The target is a MIP18 family-like domain-containing protein from Thermococcus.

Target sequence: MELDSIYELLKTVKEPISGEDIVKLGIVARIVKDNNRIIIYLDLARRAPKSPFEMAVIWTVHAKIVREIVKVLEGKVPEFEIIDNMTLQRYYPIEEV

Starting minibinder sequence: MKKIIKSLLEKLLEIADGNYSPEDIKERVEALGSEIDELFEEVKPSGDPEDADYFLFLAVMASFLKENADDKIYRRFAKFELKEMLRRA

Modelled complex:
Amino acid sequence: MELDSIYELLKTVKEPISGEDIVKLGIVARIVKDNNRIIIYLDLARRAPKSPFEMAVIWTVHAKIVREIVKVLEGKVPEFEIIDNMTLQRYYPIEEV
Amino acid sequence: MKKIIKSLLEKLLEIADGNYSPEDIKERVEALGSEIDELFEEVKPSGDPEDADYFLFLAVMASFLKENADDKIYRRFAKFELKEMLRRA
Repeated sequence: MELDSIYELLKTVKEPISGEDIVKLGIVARIVKDNNRIIIYLDLARRAPKSPFEMAVIWTVHAKIVREIVKVLEGKVPEFEIIDNMTLQRYYPIEEV
Repeated sequence: MKKIIKSLLEKLLEIADGNYSPEDIKERVEALGSEIDELFEEVKPSGDPEDADYFLFLAVMASFLKENADDKIYRRFAKFELKEMLRRA
């Protein structure tokens, strides 16, 4: 699948608070093709919350975004990872390694 | 950070990170409910806004972890947020 097609799929994913697509918002930092694998870098952790309450709100928003990305790519992109652009924490797949 | 807050964060992290069934997660989170209520009774008279924020985080996290116990993505994010709160300790 071409990278442009993957971006079009990701444009259908909305950020829950604003309702804007995650590509327009800059949440999708970059997409890399590595052999048979697509790596999607998300800009989520860069905005460190100031307070514990803000963290309680934001983590559910970030988790929903990742879940929606998986929904739109699953079955169309055979092999993909979702990684935080700043911390390099792997959000998907969930298995270790 | 108060000892009880750290203890509750550690217990929730173990529940989120553990290899538990959704039913086990719900049961374990519910068992923590009395300890979270005790924290609220301690926080209320102190008036410390940071303690109130930690109480709110714990209550929201416990509620969402219980409600989303069958969602591995939500559990992974709960794990990351709990680890970050403990790192701030």

All structures and binding outcomes here are computed, not measured.

Binder Arg76 hydrogen-bonds to the backbone of target Arg90 and touches Tyr91 and Ile94, while binder Phe80 rests on target Gln89 and Tyr91. How does R76Q/F80M compare with the starting design? It is predicted to outperform it and becomes the template. Met80 keeps the same partners, and Gln76 only grazes target Ile94. Removing a positive charge beside target Arg90 may help, though neither swap is tested alone.

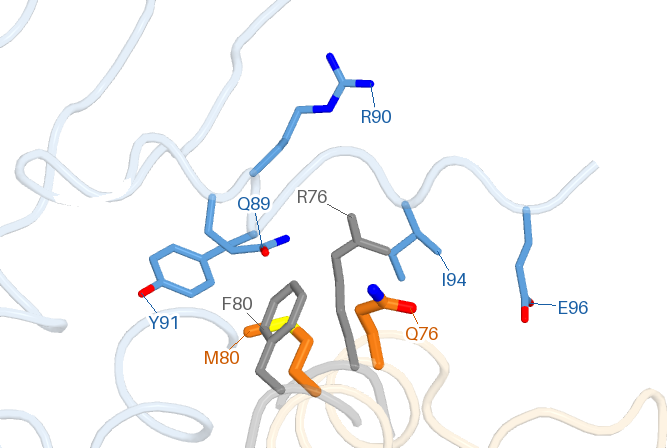
R76Q/F80M near target Gln89, Arg90, Tyr91 and Ile94, with old side chains gray, new ones orange and target residues blue. Each close-up shows one of several predicted models, with close polar atoms joined by dashes; only those that persist from model to model count as bonds in the text.

Binder Phe77 sits against target His62, Ala63, Val66 and Tyr91, and binder Met85 against target Pro52 and Met55. Does F77V/M85V improve binding? No, predicted binding is worse, and the template stays. The variant has no reliable placement on the target. Valine may be too short to fill either site.

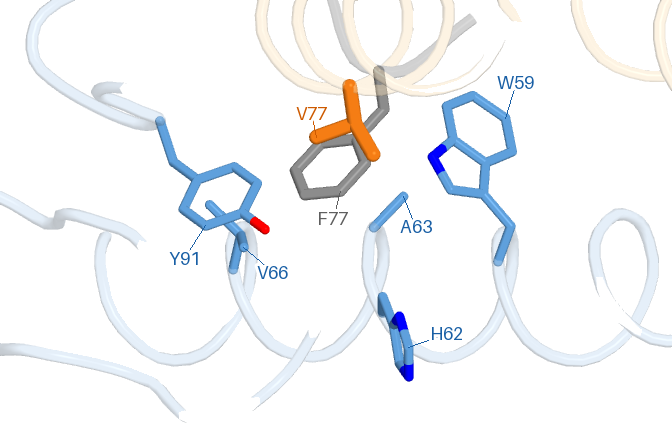
F77V beside target Trp59, His62, Ala63, Val66 and Tyr91.

Binder Phe64 touches target Trp59 and Thr60, and binder Glu81 also meets that tryptophan. Is F64I/E81I predicted to bind more strongly? No, it appears comparable and is not adopted. Both isoleucines keep the old partners, and Ile81 adds target Met55. A medium-sized nonpolar side chain seems an adequate substitute at these positions.

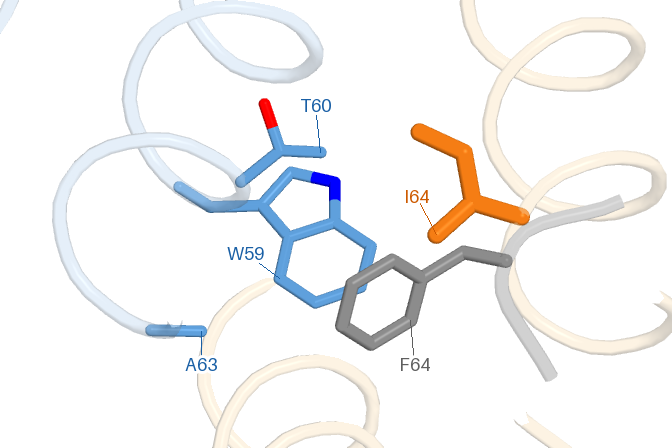
F64I beside target Trp59, Thr60 and Ala63.

Binder Ile73 contacts target Arg67, Val70, Tyr92 and Ile94, next to the site holding binder Phe77. Binder Arg88 hydrogen-bonds to the backbone of target Pro49 and Lys50 and touches Met55. What is I73Q/F77L/R88D likely to do to binding? Likely diminish it greatly, so it is dropped. No trustworthy complex emerges. A polar group among nonpolar neighbors, a missing ring and the loss of arginine's hydrogen-bond donors could each contribute.

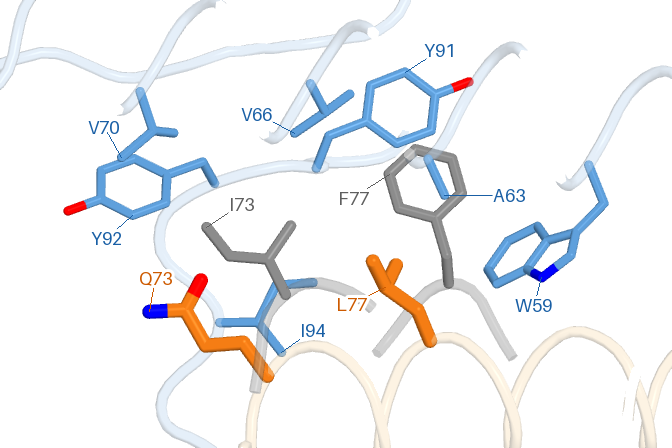
F77L/I73Q among target Trp59, Ala63, Val66, Val70, Tyr91, Tyr92 and Ile94.

Binder Asp53 lies against target Pro52 and Phe53, while binder Lys79 has no steady partner. What is the predicted effect of D53S/K79R? Positive. This variant becomes the template. Ser53 keeps target Pro52, Arg79 brushes target Glu95, and binder Gln76 gains hydrogen bonds to the backbone of target Tyr91 and Glu95. Small, uncharged serine may suit its nonpolar surroundings better, but the credit cannot be divided.

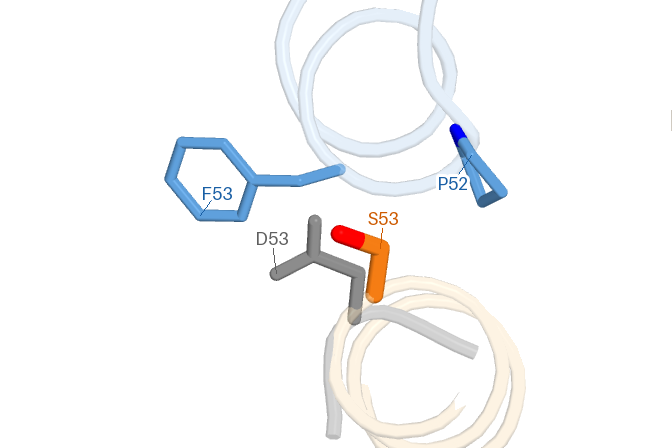
D53S beside target Pro52 and Phe53.

In this template, binder Phe77 touches target Trp59, His62, Ala63, Val66 and Tyr91, and binder Glu81 leans on the same tryptophan. Good or bad for binding: F77Y/E81D? Very bad, by prediction, and the template stands. Both new residues keep their partners, but binder Met61 and Phe64 lose target Trp59. The added hydroxyl may fit poorly in a largely nonpolar site, or the shorter aspartate may bring its charge too near the tryptophan.

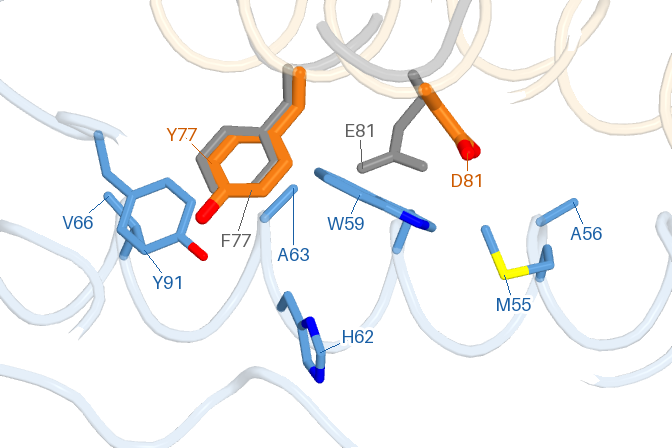
F77Y/E81D with target Met55, Trp59, His62, Ala63, Val66 and Tyr91.

Binder Tyr54 touches target Pro52, binder Leu56 meets target Phe53, and binder Met80 covers target Gln89 and Tyr91. How does Y54I/L56W/M80H compare with the template? Its predicted affinity falls far short, and it is set aside. Its position on the target is uncertain. Tryptophan may crowd target Phe53, or histidine may be a poor substitute for flexible, nonpolar methionine.

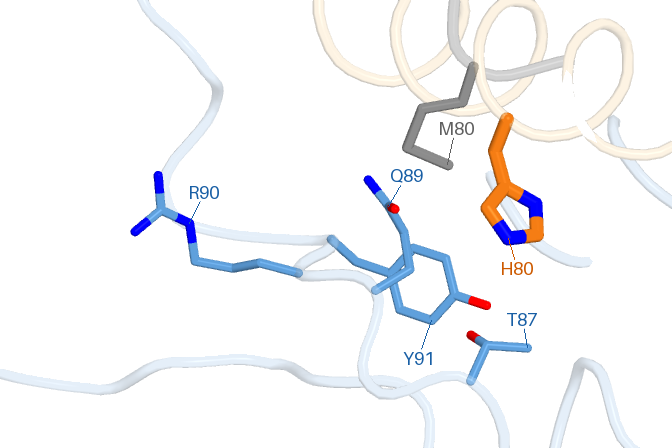
M80H near target Thr87, Gln89, Arg90 and Tyr91.

Binder Lys72 rests on target Ile94, and binder Tyr74 lies along target Ala63, Lys64 and Arg67. Does K72L/Y74N make binding better? No, modelled binding is much worse, so neither swap is kept. No dependable binding arrangement is found. Asparagine probably cannot replace the broad ring that lies against the long lysine and arginine side chains, though K72L may also matter.

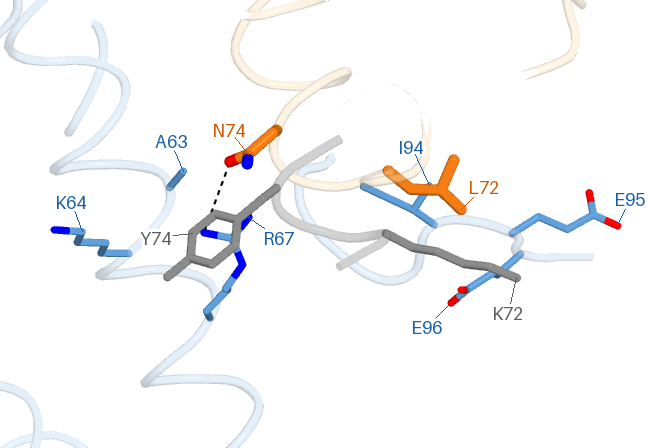
Y74N/K72L near target Ala63, Lys64, Arg67, Ile94, Glu95 and Glu96.

Binder Met80 contacts target Gln89 and Tyr91, and binder Glu81 contacts target Trp59. Is M80A/E81F predicted to bind more strongly? No, it appears far weaker and is discarded. Ala80 keeps its neighbors and Phe81 adds target Met55, so the contacts alone do not explain the drop. Alanine may cover too little surface, or phenylalanine may be too bulky where isoleucine was tolerated.

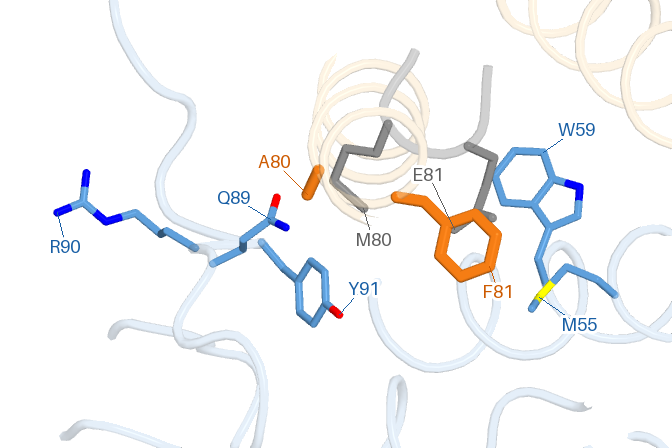
E81F/M80A with target Met55, Trp59, Gln89, Arg90 and Tyr91.

Binder Phe57 spans target Pro52, Met55 and Ala56, and binder Met61 presses against target Trp59. What is F57N/M61F likely to do to binding? Likely weaken it sharply, and the template is unchanged. The model cannot dock this variant with confidence. Asparagine plausibly leaves a nonpolar patch poorly covered, while a rigid ring at 61 may fit the tryptophan less well than methionine.

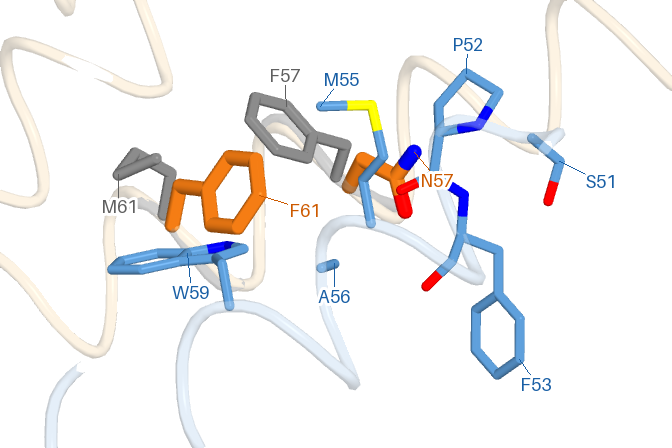
F57N/M61F laid onto the earlier design's pose, with target Pro52, Phe53, Met55, Ala56 and Trp59.

Binder Phe57 lies on target Pro52, Met55 and Ala56, and binder Tyr74 on target Ala63, Lys64 and Arg67. What is the computed effect of F57Y/Y74W? Strongly negative, so it is not carried forward. Again the placement is unreliable. Both swaps preserve aromatic character, which suggests that at least one site is particular about size or polarity too.

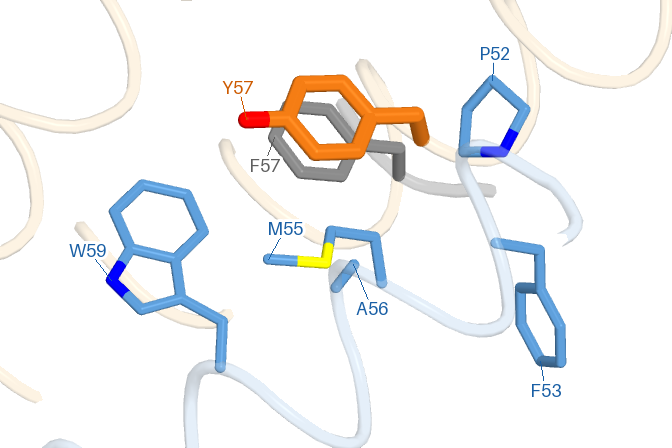
F57Y beside target Pro52, Phe53, Met55, Ala56 and Trp59.

Binder Ser53 touches target Pro52, binder Val60 touches target Ala56, and binder Phe57 meets both along with target Met55. Good or bad for binding: S53H/F57V/V60I? Bad, in the prediction, and the template remains. His53 has no steady contact, Val57 trades target Met55 for Phe53, and Ile60 also shifts to target Phe53. The reshaped surface seems to fit this end of the target helix less well.

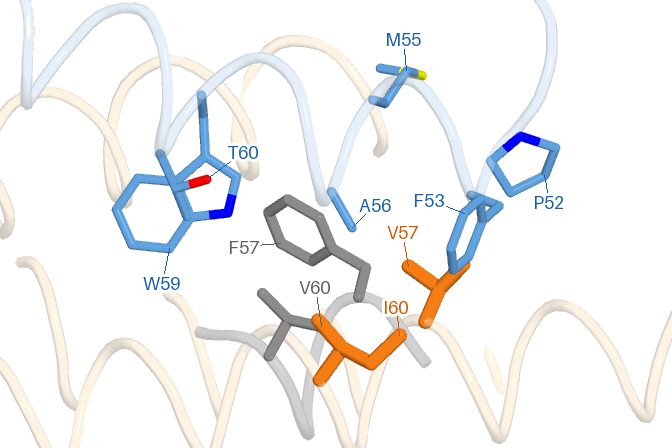
F57V/V60I with target Pro52, Phe53, Met55, Ala56, Trp59 and Thr60.

Binder Ser53 and Leu56 contact target Pro52 and Phe53, respectively. How does S53T/L56V compare with the template? It is predicted to fall short and is left behind. Both local contacts persist, while distant binder Gln76 loses its hydrogen bond to target Glu95. The contacts give no clear cause, though threonine and valine branch close to the backbone and generally suit helices less well.

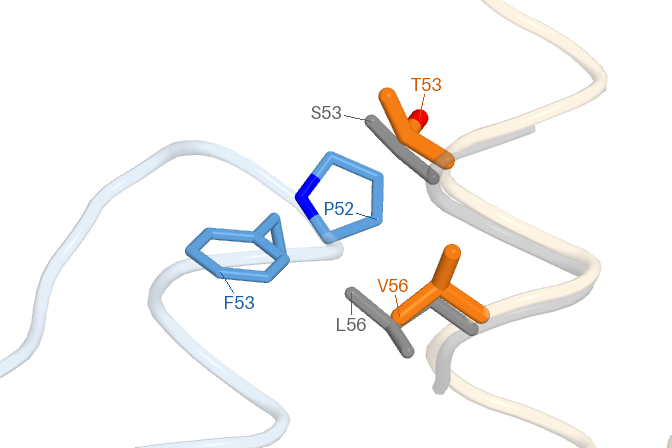
S53T/L56V beside target Pro52 and Phe53.

Binder Asp17 just grazes target Val97, and binder Ser53 sits against target Pro52. Does D17L/S53L raise affinity? No, predicted affinity drops steeply, and the variant is rejected. Each leucine keeps the old partner, leaving the cause unclear. Together with the histidine and threonine variants, this hints that position 53 favors a very small residue.

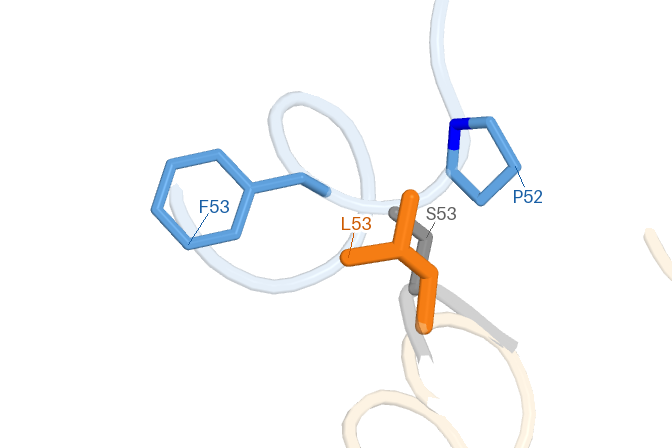
S53L beside target Pro52 and Phe53.

Binder Phe64 touches target Trp59 and Thr60, and binder Ile73 meets target Arg67, Val70, Tyr92 and Ile94. Binder Gln76 touches target Ile94 and hydrogen-bonds to the backbone of Tyr91 and Glu95. Is F64I/I73E/Q76I predicted to bind more strongly? No, it appears much weaker and is not kept. No credible pose results. Since F64I was tolerated alongside E81I, the likelier causes are a charge in the largely nonpolar site around 73 and isoleucine's inability to make glutamine's hydrogen bonds.

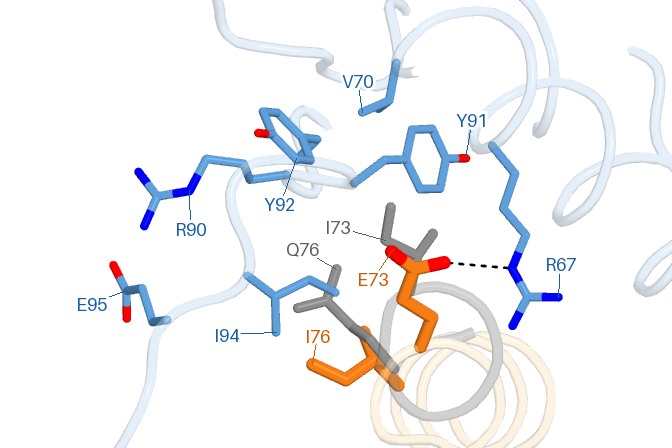
I73E/Q76I among target Arg67, Val70, Arg90, Tyr91, Tyr92, Ile94 and Glu95.

Binder Asp17 skims target Val97, binder Ala59 has no steady partner, and binder Glu84 touches target Met55. What is D17E/A59V/E84K likely to do to binding? Likely enhance it greatly, and it becomes the template. Glu17 still only skims target Val97, and neither Val59 nor Lys84 holds a steady contact. Binder Leu56 gains target Ala56 and Val57, while binder Val60 moves from target Ala56 to Trp59. The benefit may come indirectly from a reseated helix, but no single swap can be credited.

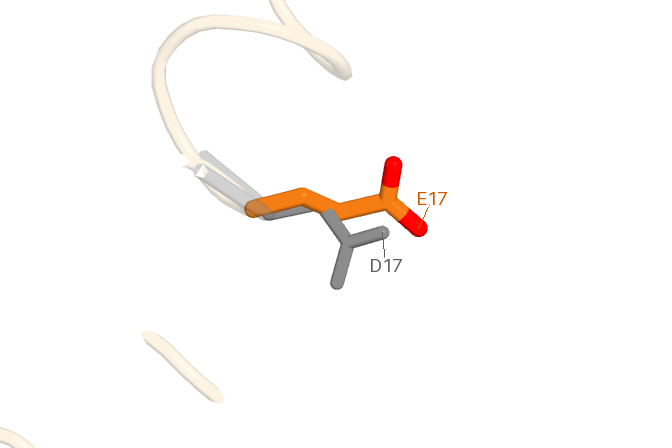
D17E, with no target residue close enough to be drawn.

That variant is the best overall. It carries D17E/D53S/A59V/R76Q/K79R/F80M/E84K, has a confidently modelled interface and is predicted to bind far better than the starting design.

Final sequence: MKKIIKSLLEKLLEIAEGNYSPEDIKERVEALGSEIDELFEEVKPSGDPEDASYFLFLVVMASFLKENADDKIYRQFARMELKKMLRRA

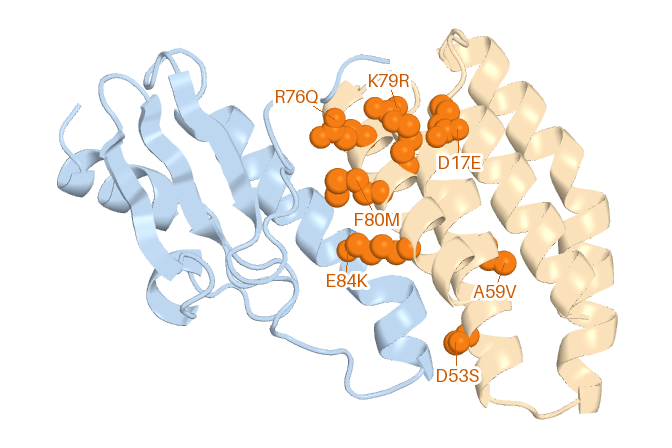
The whole final complex, with the target pale blue, the binder pale orange and side chains that differ from the start as orange spheres.

The predictions favor a largely nonpolar face, built from the binder's third and fourth helices, against the target helix running from Pro52 to Val70. Binder Phe57, Val60, Met61, Phe64 and Glu81 surround target Trp59, with isoleucine tolerated at 64 and 81 in an earlier template. Binder Leu56 and Met85 cover target Phe53 and Met55, and a small serine at 53 suits target Pro52. Further along, the models favor phenylalanine at binder position 77, isoleucine at 73 and tyrosine at 74, with binder Asp71 forming a salt bridge to target Arg67. Against the target loop around Tyr91, they favor methionine at binder position 80 and a neutral hydrogen-bonding glutamine at 76.

They disfavor replacing binder Phe57, Tyr74 or Phe77, even with other aromatics, as well as polar residues at 73, larger residues at 53, and aspartate or phenylalanine at 81. Because every variant combines swaps, these preferences for individual positions remain inferences.